# Minibinder mutations at the glycerol dehydrogenase interface

Target, bacterial glycerol dehydrogenase: MVTDALERIVEANTYLSGIGFESSGLAAAHAIHNGFTILEECHHLYHGEKVAFGTLAQLVLQNSPMEEIETVLNFCHTVGLPVTLAQMGVKEGIDEKIQAVAKATCAEGETIHNMPFPVSAQSVHAAILTADLLGQQWLAR

Starting minibinder: SKKEILKEAAGVILEAYNYVEDPATKAKIFELMKKLTDIAYDPNVSEEEVRRRAKELVKMAIEYAKQQ

Predicted complex (target, then binder):
């Protein structure tokens, strides 16, 4: 079936994901991805969909230049990856749900603590909401 | 479907992009993102060709990430 071929792409080329992507360069994006797994409305999403939004949140968290954030927004939107919480399926109870996601993201042992600066659940919560706002503004253009 | 193939390939390329810290290598992976975008905009590319080209872009992104 169509998803079988897609799974082969991910499985054949996820070697780097299993070994290298737990390094500092992906620490926040993967932890945020894992944090979103606690929300039932996100369970149907492909791995890449959660990584896409996690990447946007990581760029905000690390104070990346707006030009880089907009480039990634454009790429994700063009290929059909979510750039907002609504596109992730999170439409109600956002503050409480994202507080829970941020707490899970910052759990002891999560990869986010490999970032070259300290992170807190509060900062991750703010970064996710900011990424969502930037995505909404992008779609409104 | 083409859309599902593109979404998963894009996710892997993004992971490689985030992993790499060297600016020159990040620029190379960024070019792969642009190529995947071009495939997404082209309605004349068959699903089989999308699969083939997306697989190659993913492979290149992984190789660039390994070089760091």

Nothing here is measured in a lab: the structures and the effect of each mutation are all computed predictions.

## Helix 1 and the adjoining loop

The A10->E/A16->I variant is predicted to leave the starting binder far less able to bind the target. Binder A10 sits against target F75 and V79, while binder A16 has no stable contact. The candidate cannot be placed reliably on the target, but burying a charge in that nonpolar patch is a plausible cause. The starting design remains the current lead.

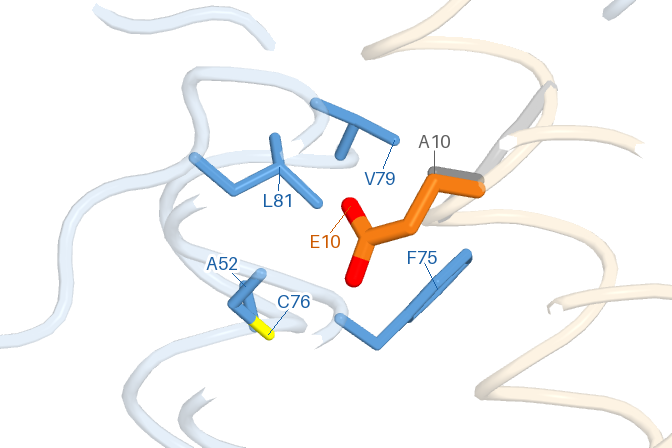
A10->E, overlaid on the earlier design's pose near target F75, V79 and L81, with the old side chain gray, the new one orange and target residues blue. Throughout, dashed lines are the polar contacts of just the one model drawn; the description keeps to bonds found in a majority of the models.

Swapped into the current lead, E21->S/R51->I makes little difference to predicted binding and is not kept. The binder's loop loses its hydrogen bond to target S24, and position 51, on helix 3, trades target A5 for V2. Neither original contact appears essential.

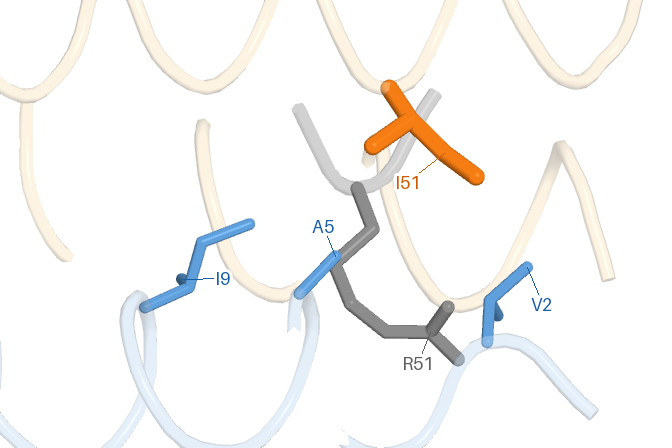
R51->I beside target V2, A5 and I9.

If L6->R/N18->T is engineered into the binder, the target is expected to find it a tighter partner. Binder R6 reaches target V79 and hydrogen-bonds to its backbone, where leucine had no lasting contact. Binder T18 stays against target L26 and T55 but gives up asparagine's hydrogen bond to T55. Either mutation could supply the gain, and both carry forward.

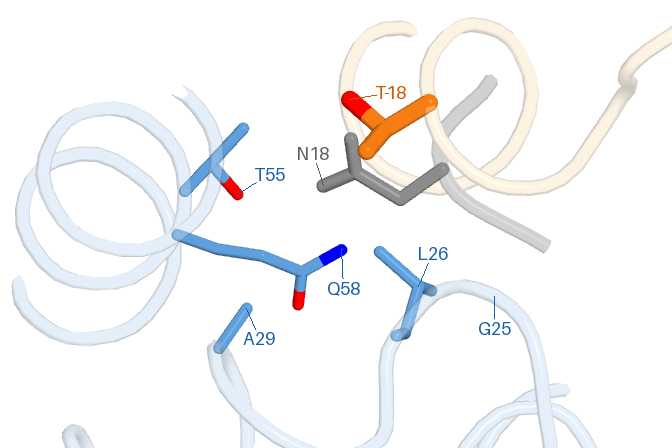
N18->T among target L26, T55 and Q58.

The A10->G/D22->N/K66->R variant is modelled as better able to bind and becomes the current lead. Binder G10 only grazes target F75, V79 and L81, so removing the methyl group may let helix 1 settle more comfortably. Binder N22, in the loop, remains out of contact, and R66 rests on target Y15 without lysine's hydrogen bond. The separate contributions are unknown.

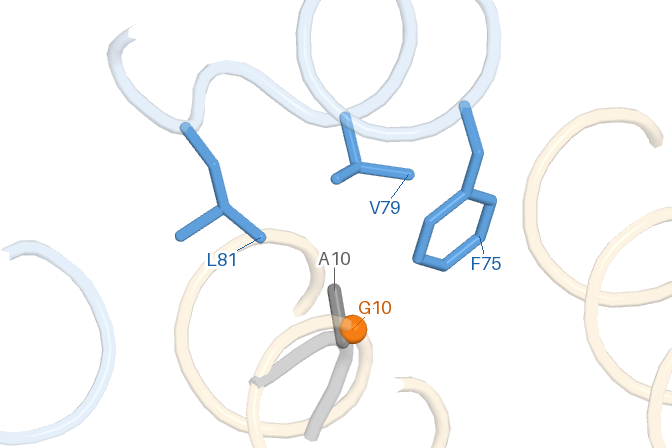
A10->G facing target F75, V79 and L81.

## The face shared by helices 1 and 3

In the current lead, V12->I/I62->V boosts predicted binding, and both mutations are kept. Binder V12 touches only target A12, whereas the larger isoleucine also reaches I9 and N13. On helix 3, the smaller V62 keeps target Y15 and lets go of A12. Shifting nonpolar bulk between the helices may fit this surface better.

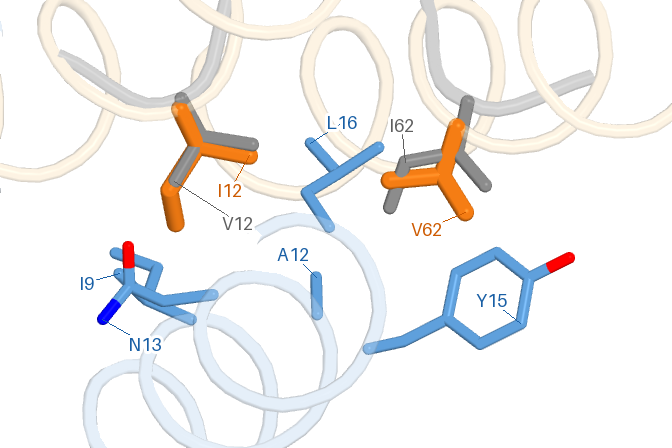
V12->I/I62->V against target I9, A12, N13 and Y15.

With E8->W/R66->W built in, the binder is expected to be a looser partner, so the lead stands. Binder W8 keeps target I9 but loses Y46, while W66 lies on target Y15 as arginine did. Binder K7 also loses target Y46 and L81, suggesting that a bulky neighbour disturbs it.

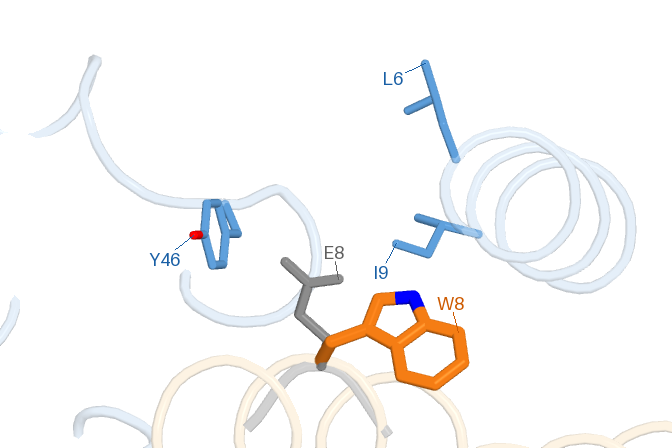
E8->W near target L6, I9 and Y46.

The E8->D/R51->G variant is predicted to be far less able to bind and is dropped. The shorter binder D8 loses target I9 and hardly reaches Y46, while G51 abandons target V2 and A5. Binder K7 again loses target Y46. Lost reach could explain the decline, as could glycine loosening helix 3.

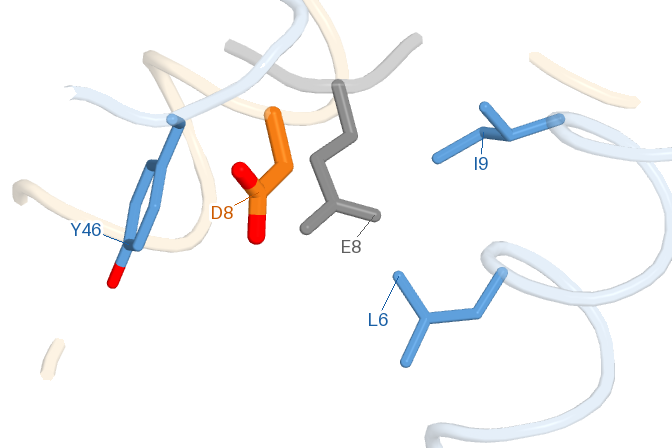
E8->D near target L6, I9 and Y46.

Introduced into the current lead, G11->L/R51->F severely impairs modelled binding and is discarded. Binder G11 just brushes target L81, whereas leucine presses against target G48 and A52. Binder F51 keeps target A5 but loses V2. Leucine may wedge binder and target apart despite adding contacts, although its effect is not isolated.

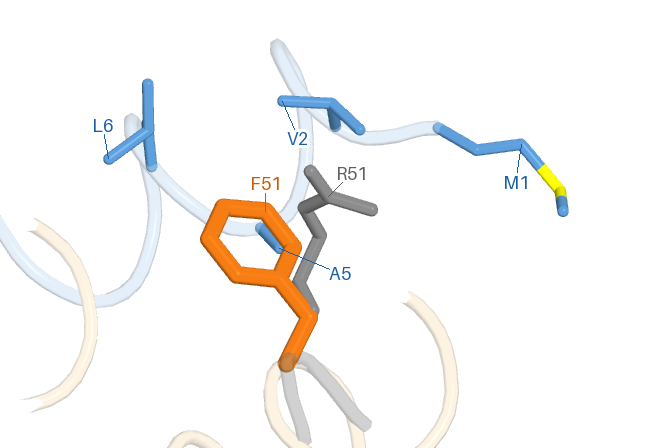
R51->F beside target V2, A5 and L6.

## The C-terminal half of helix 1

If T18->S/K34->R is engineered in, the target is predicted to find the binder a tighter partner, and this candidate becomes the current lead. Binder S18 leaves target L26, stays on T55 and hydrogen-bonds through its own backbone to Q58. Nearby, binder E21 meets target L26, and binder K26 forms a salt bridge with target E68. Position 34, on helix 2, has no stable contact before or after, so the smaller serine is the likelier contributor.

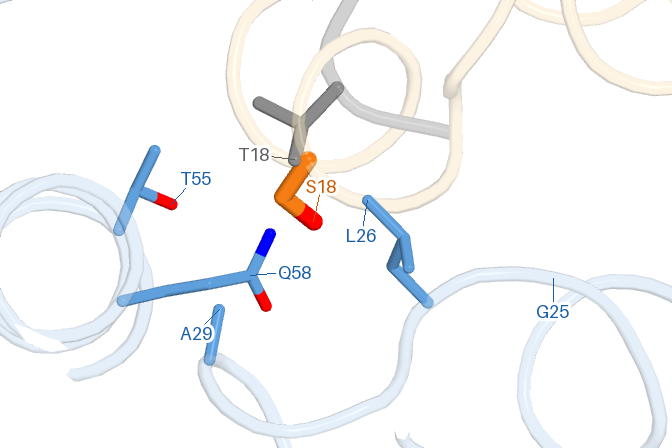
T18->S among target L26, T55 and Q58.

The A16->L/A65->L variant is computed to leave the binder less able to bind and is not kept. Binder position 16 stays out of contact, while position 65, on helix 3, loses alanine's contact with target F21. The larger side chains may disturb how the binder's own helices fit together.

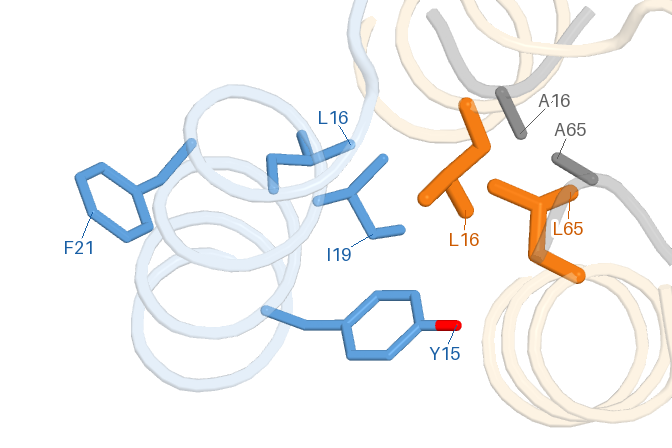
A16->L/A65->L with target Y15, L16, I19 and F21.

Swapped into the current lead, I12->V/S18->N/V62->I sharply weakens predicted binding, so the lead is unchanged. All three restore starting residues. Binder V12 touches target N13 instead of I9, and I62 loses target L16. Binder N18 regains its hydrogen bond to target T55, but the bond to target Q58 and the salt bridge from binder K26 to target E68 disappear. This agrees with the earlier gains without singling out a position.

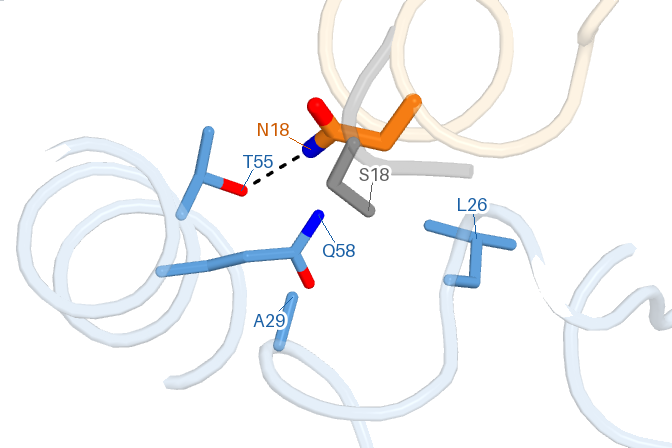
S18->N among target L26, A29, T55 and Q58.

With K7->R/E15->L/R51->N built in, the target is expected to find the binder a far looser partner, and the candidate is not kept. Binder R7 preserves lysine's salt bridge to target E49. Binder L15 touches target L16 and V51 but cannot make glutamate's hydrogen bond to H47, and binder N51 loses a salt bridge to target D4. Since position 51 tolerates isoleucine in an earlier candidate, the loss at position 15 is the stronger suspect.

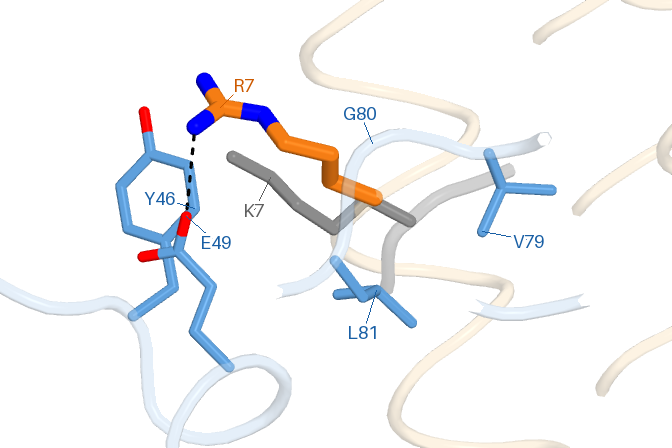
K7->R near target Y46, E49, G80 and L81.

The S18->A/K59->G variant is predicted to leave the binder far less able to bind, and the pair is dropped. Binder A18 only skims target G25, L26 and T55, and the bond to target Q58 and the salt bridge to target E68 are again lost. Serine's hydroxyl may help seat this end of the helix. Binder position 59 contacts nothing steadily in either form, but glycine there could destabilize helix 3.

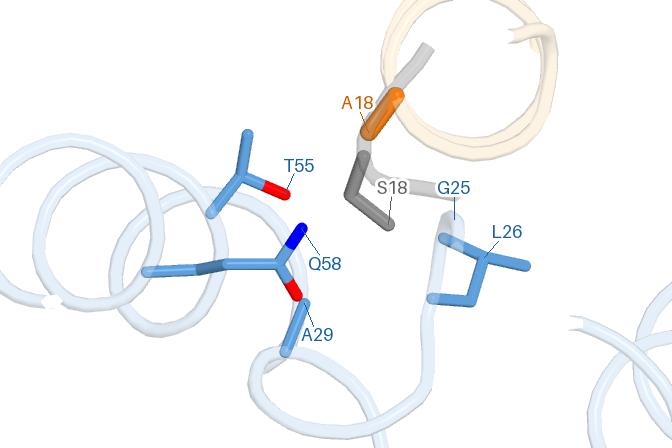
S18->A among target G25, L26, T55 and Q58.

## The middle of helix 1 and its flanks

Placed in the current lead, L14->K/R51->H greatly impairs modelled binding and is discarded. Binder L14 nestles among target A52, T55 and V72, while R51 pairs with target D4. No dependable pose emerges for this candidate, but a charged lysine probably suits that largely nonpolar pocket poorly.

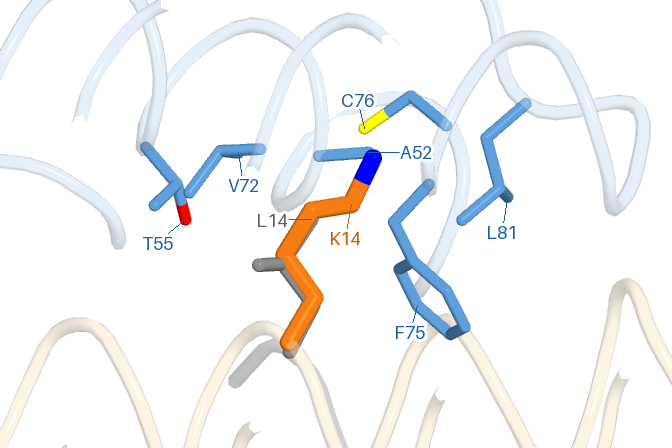
L14->K, overlaid on the earlier design's pose near target A52, T55 and V72.

If R6->V/E21->F is engineered in, predicted binding stays about the same, and the lead is retained. Binder V6 touches target V79 as arginine did, while binder F21 loses glutamate's contact with target L26. Both positions appear fairly tolerant.

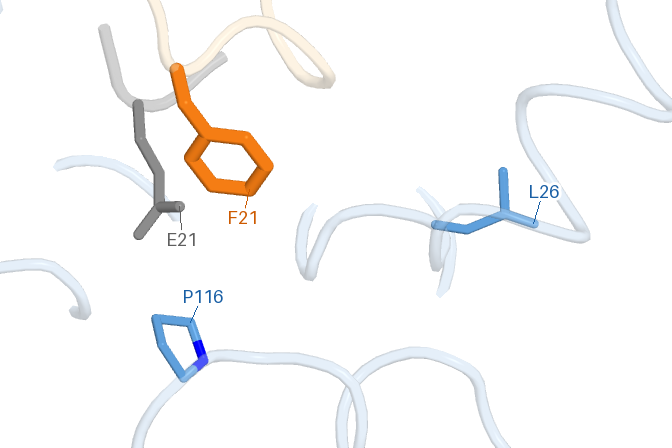
E21->F with target L26 and P116.

The E4->D/Y19->V/V62->F variant is predicted to be about as able to bind and is not adopted. Binder D4 loses a marginal contact with target Y46. Binder V19 loses target F21 but keeps the main-chain hydrogen bond to L26, while F62 spreads across target A12, Y15 and L16. Gains and losses may cancel.

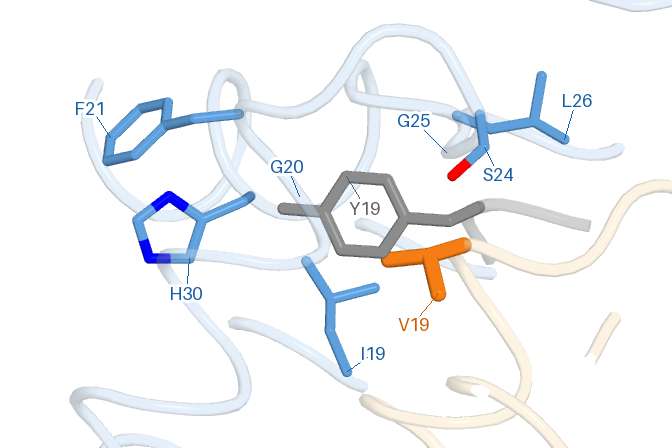
Y19->V beside target F21, G25 and L26.

Swapped into the current lead, G10->Y/L36->F impairs predicted binding and is not kept. Binder Y10 lies against target F75, V79 and L81, but binder K7 loses packing with target G80 and L81, and L14 loses target T55. On helix 2, F36 loses leucine's contact with target F75. The tyrosine ring may prop helix 1 away from the surface.

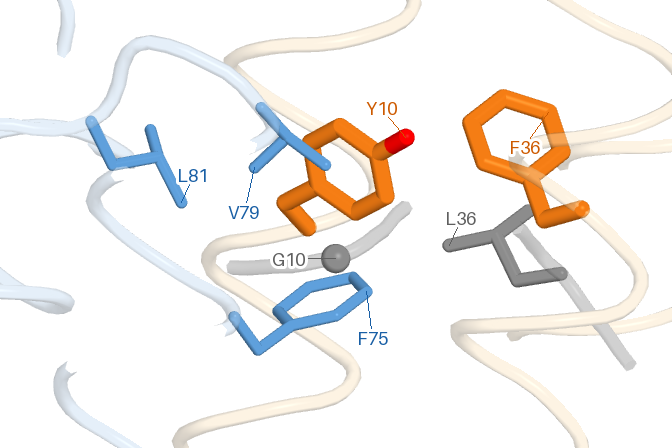
G10->Y/L36->F facing target F75, V79 and L81.

## The whole interface

The best design is the lead established by T18->S/K34->R, predicted to bind far better than the start. It carries L6->R/A10->G/V12->I/N18->S/D22->N/K34->R/I62->V/K66->R.

Final sequence: SKKEIRKEAGGIILEAYSYVENPATKAKIFELMRKLTDIAYDPNVSEEEVRRRAKELVKMAVEYARQQ

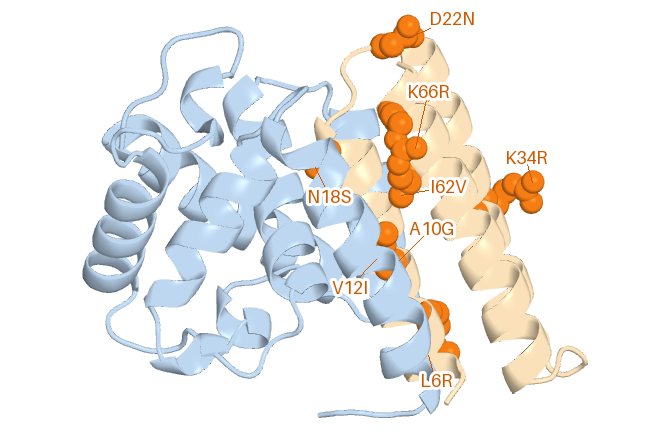
The final complex, with the target pale blue, the binder pale orange and side chains that differ from the start as orange spheres.

Because mutations are tested in groups, preferences at single positions are inferences. Helix 1 carries most of the interface. There, the predictions favor a positive residue at binder position 7 for target E49, glutamate at 8, isoleucine at 12 near target I9, leucine at 14 against target A52 and V72, and glutamate at 15 for target H47. They favor glycine at 10 and 11, and a small hydroxyl-bearing residue at 18, preferably serine. Binder Y17 and K26 engage target E68, while binder F30, M33 and L36 cover target T71, V72 and F75.

Binder positions 6, 19 and 21 appear more forgiving. The predictions disfavor charge at 10 or 14, bulk at 10, 11 or 65, a nonpolar residue at 15, and new glycines in helix 3.